# Designing a minibinder against a DUF1257 domain-containing protein

The target was a DUF1257 domain-containing protein from Cyanobacteriota.

Target sequence: MSHFSTLRTKITESEILKSSLRDLGINVKTEADVRGYNGQRVRADIVAVLDGEYDLGWSRNADGTFDLIADLWGVAKKHNQTELINSINQKYAVNKTLAEVKRPGLQNANVKLVVQK

Starting binder, 68 residues: MKRVIPVTVVDGYDIYLEVVPKGGESLESLKEALKSLLRDFLSYFSPELSPEEIDRIVEEAIYSVFDN

Predicted starting complex, target first:
Amino acid sequence: MSHFSTLRTKITESEILKSSLRDLGINVKTEADVRGYNGQRVRADIVAVLDGEYDLGWSRNADGTFDLIADLWGVAKKHNQTELINSINQKYAVNKTLAEVKRPGLQNANVKLVVQK
Amino acid sequence: MKRVIPVTVVDGYDIYLEVVPKGGESLESLKEALKSLLRDFLSYFSPELSPEEIDRIVEEAIYSVFDN
């Protein structure tokens, strides 16, 4: 049986997701297989190629949001999967907001998001 | 005049908005646009926060900068 889980996300912008993965130093493939348990594979629109034998994948739903597809138990063997997924989501949030403020649809002001360590 | 809205929900990061209003725009319209941007940002950045918690953080941040 498959060990792949499918989790809904709020992600809608494929290019921002890909750039966010690259910003984190994660190798990205498109229209590729996600590696799972015992050589199992599932097709996804975007794949984060991780160290080890397991990947993360995202596939767009009809409503425009992406599902995360992964064998999360397998990913957990080499990664803190919760921290990894949180880092991806946080980078996405920052990059999406930076894109929104750079394309001023805000009629009332120039807005800049600042993220500092 | 530049205004700074602190949006800090992450360990080790300072996150804030710098806002320079355009002349002639409604302040209320600006406040609503900023609330919308911040709600959307927090929904991705801090998925552990409920919509109610996000609303409280956003309303407080805007109030403290614009209405104090």

All structures and effects on binding described here were computed, not measured in an experiment.

## Candidate 1: L30Q

L30Q appeared, in the prediction, to hurt binding badly. L30, in the binder's first helix, had packed against A109 at the start of a target strand. With glutamine there, no reliable complex could be modelled, suggesting that a polar amide suited this nonpolar spot poorly. The starting binder remained the working design.

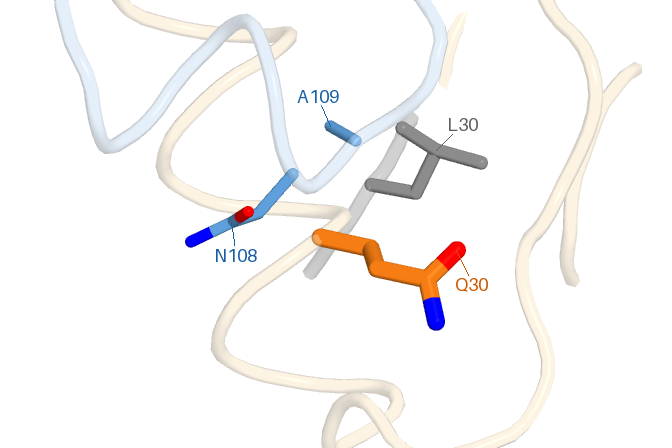
L30Q near target N108 and A109, with the old side chain gray, the new one orange and target residues blue. Here and below, any dashes link polar atoms that lie close in one sampled model; some don't hold up in repeat predictions, and the text doesn't count them.

## Candidate 2: V20W and L30Y

Introducing V20W and L30Y brought a predicted decline in binding. On the binder's second strand, W20 kept the backbone hydrogen bond to target N110 and added contact with K112, while Y30 met target V111 instead of A109. Binder K22 and E25 lost some of their hold on target N108 and A109, perhaps displaced by the added bulk. Neither change was kept.

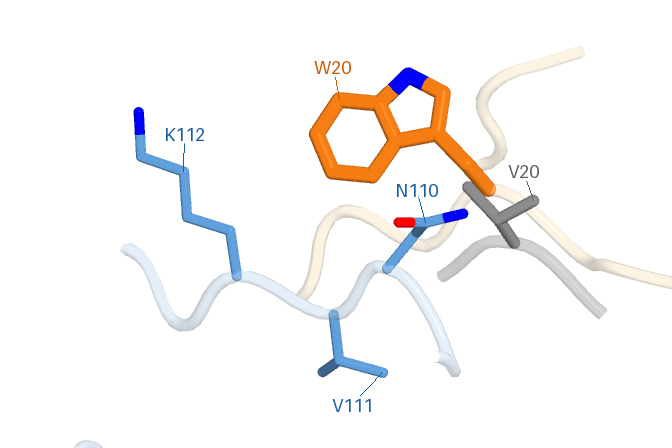
V20W with target N110, V111 and K112.

## Candidate 3: L30I

Relative to the working design, L30I weakened the predicted association. Isoleucine is as hydrophobic as leucine but branches closer to the backbone, and it made no lasting contact with target A109. Shape evidently mattered as well as hydrophobicity, and L30 stayed.

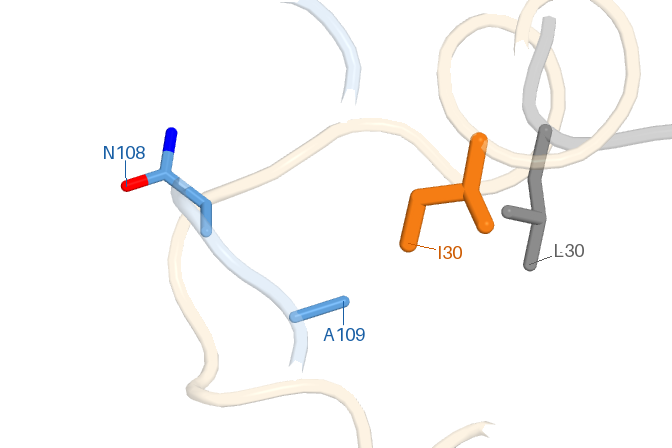
L30I beside target N108 and A109.

## Candidate 4: A33L and F41Q

With A33L and F41Q in the binder's first helix, predicted binding fell sharply, and the complex could not be placed with confidence. A33 had only grazed target L106, whereas F41 had rested on A93, V94 and T97 of the target helix. Losing that aromatic ring was the likelier cause, though the pairing left this open. Both changes were dropped.

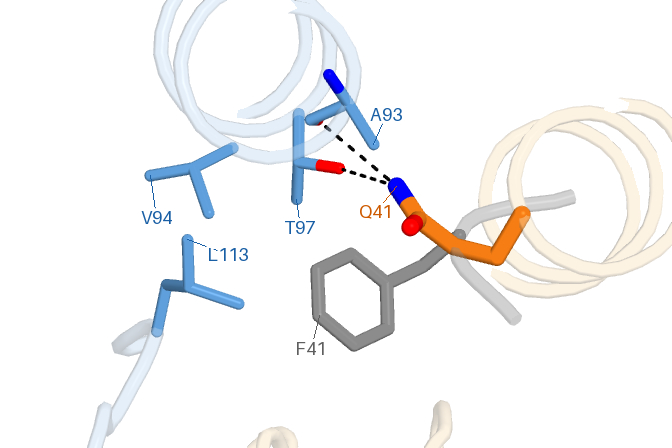
F41Q with target A93, V94, T97 and L113.

## Candidate 5: E25D and A33R

E25D and A33R yielded a binder predicted to be about equivalent to the working design. The shorter acid at loop position 25 still touched target N108. R33 lay against target L106, which alanine had scarcely reached, and binder K22 picked up target Q107. These extra contacts brought no net benefit, and the pair was not adopted.

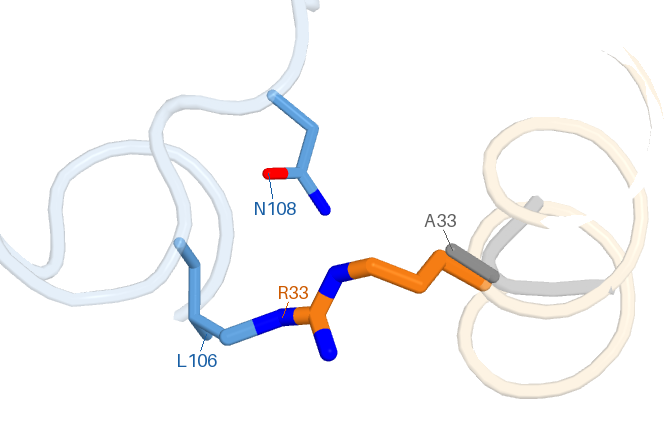
A33R near target L106 and N108.

## Candidate 6: L37K

With the working design as the baseline, L37K greatly lowered predicted affinity. Binder L37 had packed against T97 and E100 on the target helix. Lysine might have paired with that glutamate, yet no dependable binding geometry emerged. The site probably needed nonpolar packing more than a complementary charge, so leucine was retained.

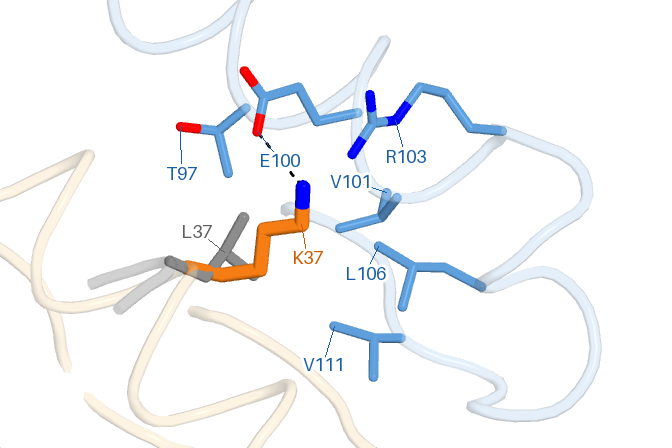
L37K among target T97, E100, V101, R103, L106 and V111.

## Candidate 7: V20E and Y44H

V20E and Y44H together appeared to help modelled binding greatly. E20 preserved the backbone hydrogen bond to target N110. In the binder helix, H44 still packed on target K10, Y92 and A93, but gave up tyrosine's contact with K96 and its hydrogen bond to the K10 backbone.

These contacts did not explain the gain. An acid near target K112 may have helped, as may a smaller ring at position 44, but neither change was made alone. This candidate became the working design.

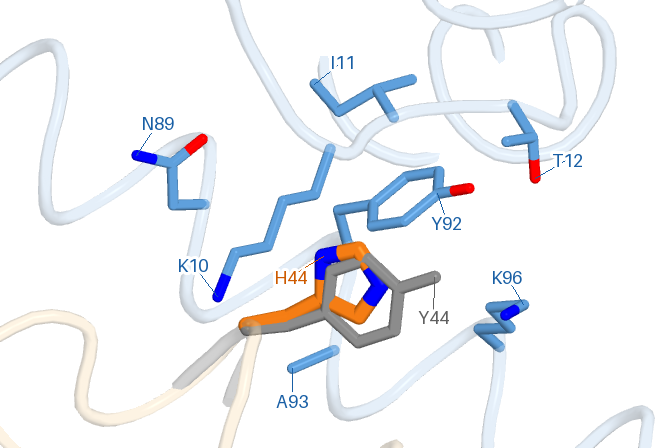
Y44H with target K10, Y92, A93, K96 and their neighbors.

## Candidate 8: Y13V and L37S

Introducing Y13V and L37S produced a steep decline in predicted binding. On the binder strand, V13 still reached target K117 but lost V115, as did binder I15. S37 gave up all of leucine's packing on target T97, E100, V101 and L106. Each smaller side chain uncovered hydrophobic surface, so either could have contributed. Neither was kept.

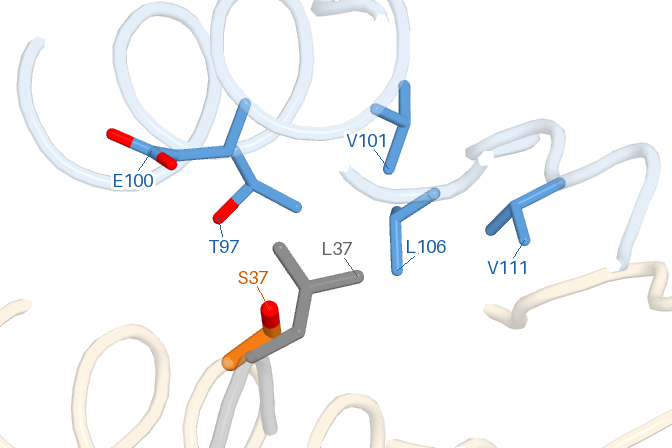
L37S with target T97, E100, V101, L106 and V111.

## Candidate 9: K22L

Relative to the working design, K22L left the predicted association essentially unaltered. In this binder loop, leucine kept the backbone hydrogen bond to target N108 and the packing on N108 and A109. It lost a hydrogen bond to the Q107 backbone but gained contact with N110. The positive charge seemed dispensable, but with nothing gained, K22 stayed.

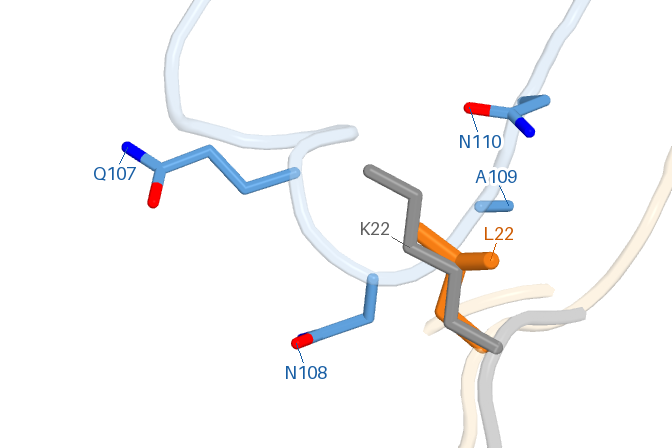
K22L beside target Q107, N108, A109 and N110.

## Candidate 10: F45N

F45N sent predicted binding far below that of the working design. The binder's helical F45 had covered target Q90, A93 and V94, whereas the small, polar asparagine merely brushed Q90 and A93. New contacts elsewhere, including a salt bridge from binder E18 to target K112, apparently could not replace the ring's packing. The change was rejected.

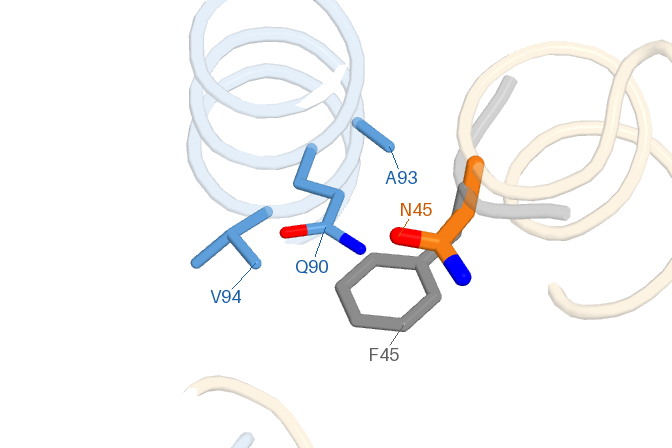
F45N facing target Q90, A93 and V94.

## Candidate 11: S46A

S46A yielded a binder predicted to be tighter. Neither residue made steady contact with the target from this loop position, just past the first helix. Elsewhere, binder D11 gained a hydrogen bond to target Q90, E18 packed on target K112, and F41 reached target L113. The effect was presumably indirect, perhaps through how the helix settled. S46A joined the working design.

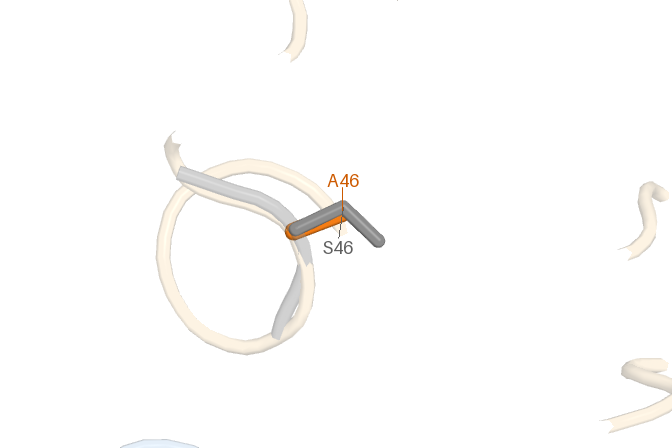
S46A, with no target residue close enough to be drawn.

## Candidate 12: P21E and L34E

Against this new baseline, P21E and L34E lowered predicted affinity. Position 21, on the binder strand, only skimmed target N108 and A109 with either residue. In the helix, E34 lost leucine's packing on target V111, and binder E18 no longer packed on target K112. A charge in a hydrophobic site was a plausible cause, although removing proline also loosens a backbone. The pair was discarded.

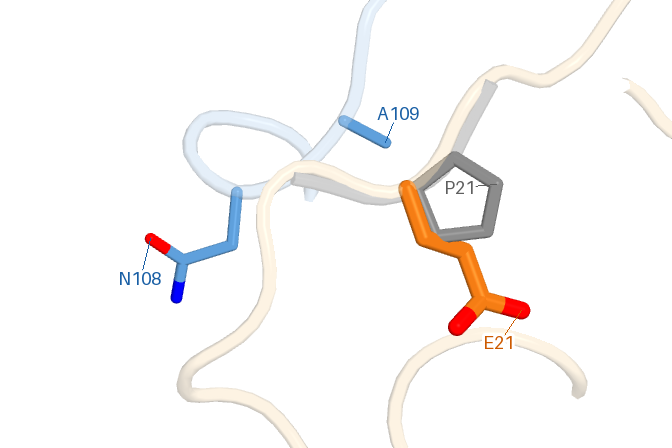
P21E near target N108 and A109.

## Candidate 13: D11P

D11P seemed not to matter for predicted binding. Proline removed the hydrogen bond from this binder loop to target Q90, and binder E18 lost its packing on target K112. Binder Y13, however, formed its own hydrogen bond to Q90, which may have compensated. The working design kept D11.

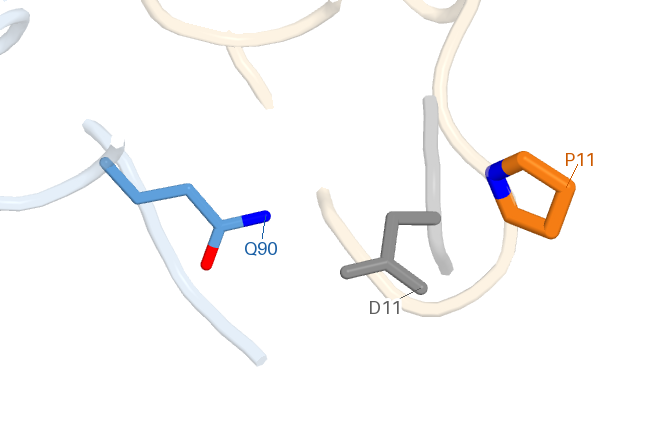
D11P near target Q90.

## Candidate 14: D11Y and L34A

Introducing D11Y and L34A led to a large predicted decline in binding. Y11 lost the hydrogen bond to target Q90 and hardly reached K117. A34 and binder V19 both lost target V111, although binder L17 gained it, and F45 lost target V94. Because position 11 had tolerated proline, the shortened side chain at 34 was the stronger suspect, though it was not isolated. Neither change was carried forward.

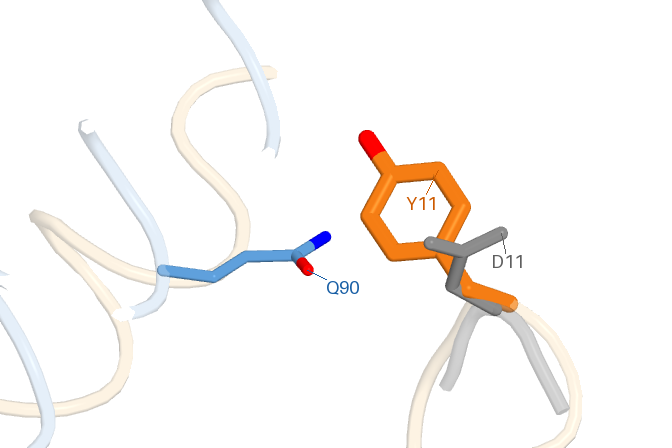
D11Y near target Q90.

## Candidate 15: E20K

Relative to the working design, E20K weakened the predicted association. The backbone hydrogen bond to target N110 survived, but binder D11 lost target Q90 and F41 lost target V115. Reversing the charge near target K112 may have been unfavorable, though E20 had shown no salt bridge. The result hinted that glutamate had contributed to candidate 7, and it was retained.

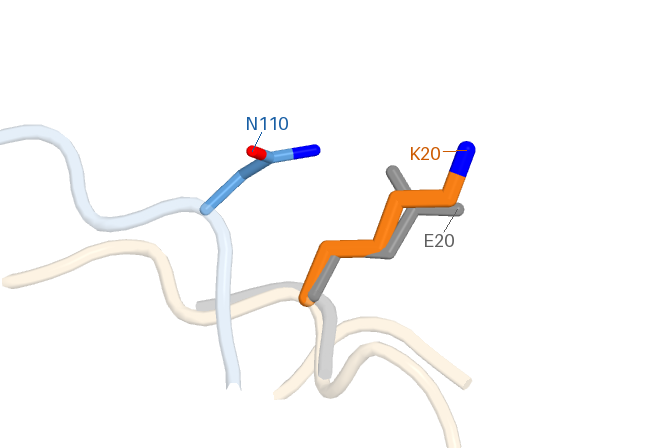
E20K beside target N110.

## Candidate 16: F41N

With F41N on the binder, predicted binding dropped steeply and no credible complex was found. F41 had spanned A93 and V94 on the target helix and L113 and V115 on the target strand. A short amide could hardly fill that hydrophobic space. This single change supported the suspicion about F41Q in candidate 4, and F41 stayed.

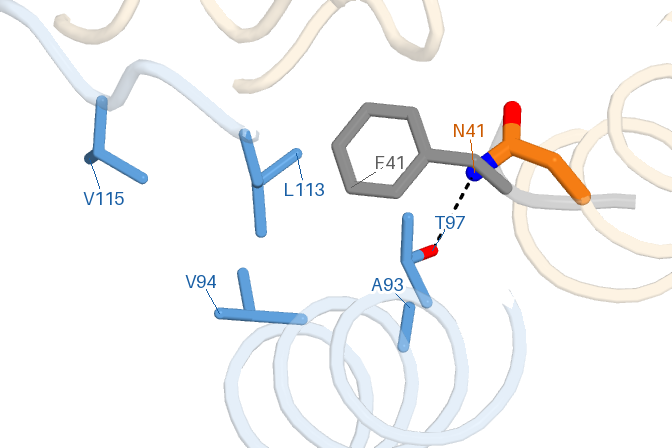
F41N among target A93, V94, T97, L113 and V115.

## Candidate 17: Y13E

Y13E yielded a binder predicted to be much looser. Tyrosine had lain along target V115, Q116 and K117, while glutamate touched only K117. Binder D11, A33 and F41 also lost contacts. As with valine in candidate 8, the ring's broad coverage was gone, and a nearby opposite charge was apparently no substitute. Y13 was retained.

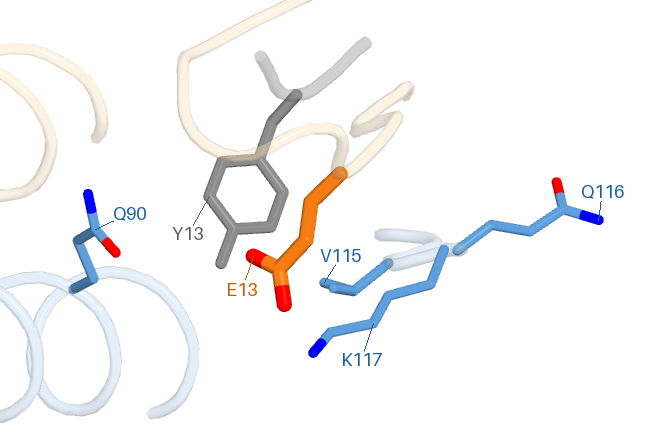
Y13E with target Q90, V115, Q116 and K117.

## Candidate 18: E18Y and F45P

From the same baseline, E18Y and F45P drastically lowered predicted affinity, leaving no trustworthy model of the complex. Binder E18 had bonded to the backbone of target K112 and packed on K112 and V114. Proline removed F45's ring from target Q90, A93, V94 and V115, and probably distorted the binder helix. Given the F45N result, that could have sufficed, so E18Y could not be judged separately. Both were dropped.

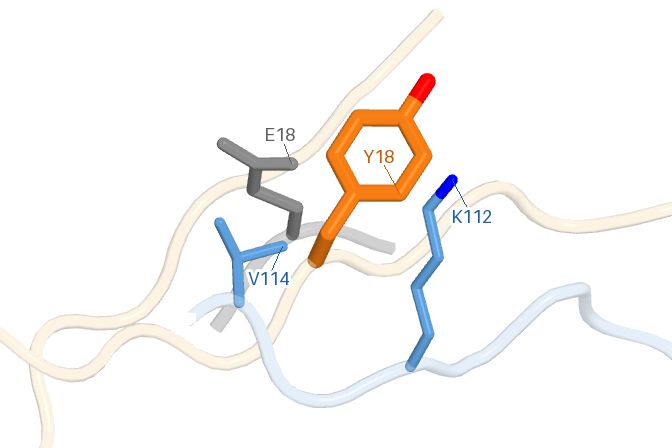
E18Y beside target K112 and V114.

## Candidate 19: A33Y

A33Y appeared to help predicted binding. Alanine had by then packed on target L106, whereas tyrosine made only glancing contacts with E100, V101, N108 and V111. Binder L37 also lost L106, and binder D40 no longer sat close to the like-charged target E100. Relief of that repulsion, or loose coverage by the ring, may have helped, but the contacts gave no firm explanation. A33Y entered the working design.

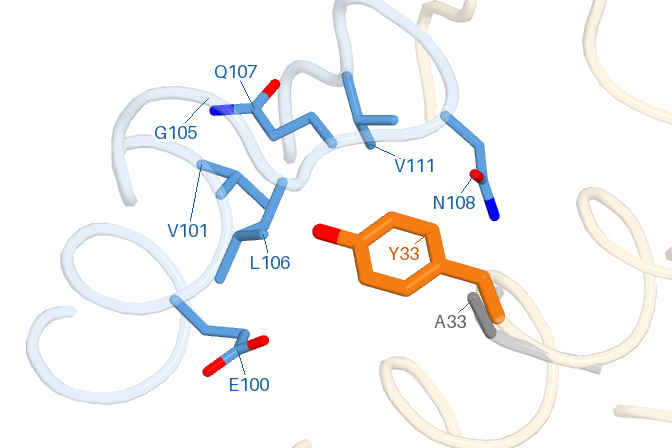
A33Y with target E100, V101, L106, N108, V111 and their neighbors.

## The final design

Candidate 19 was the best overall, carrying V20E, A33Y, Y44H and S46A. It had a confidently modelled interface and was predicted to bind far better than the starting binder.

Final sequence: MKRVIPVTVVDGYDIYLEVEPKGGESLESLKEYLKSLLRDFLSHFAPELSPEEIDRIVEEAIYSVFDN

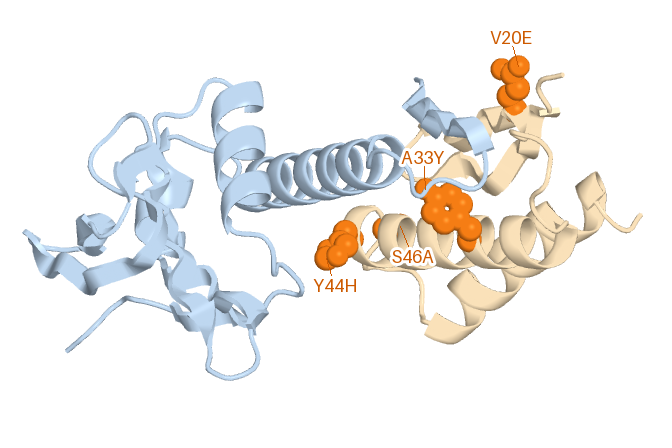
The whole final complex, with the target pale blue, the binder pale orange and side chains that differ from the start as orange spheres.

## What the predictions favored for this target

The predictions favored a binder that paired a strand with the target's strand and laid a helix against the target's helix. Binder D14, Y16, E18 and E20 made backbone hydrogen bonds to target Q116, V114, K112 and N110, respectively, while L17 and V19 covered target L113 and V111.

Large, mostly nonpolar side chains carried the packing. The models preferred phenylalanine at binder positions 41 and 45, over target A93, V94 and V115; leucine at 37, against target T97, E100 and V101; and tyrosine at 13, along target V115 to K117. Leucine was also preferred at 30, where even isoleucine fell short, and probably at 34, against target V111. Small polar or charged replacements at these sites were the main thing to avoid, even beside an opposite charge on the target.

Binder loop positions 11, 22 and 25 tolerated some substitution. The predicted gains came from around the hydrophobic center: tyrosine at 33, alanine at 46, and glutamate at 20 together with histidine at 44, with lysine disfavored at 20.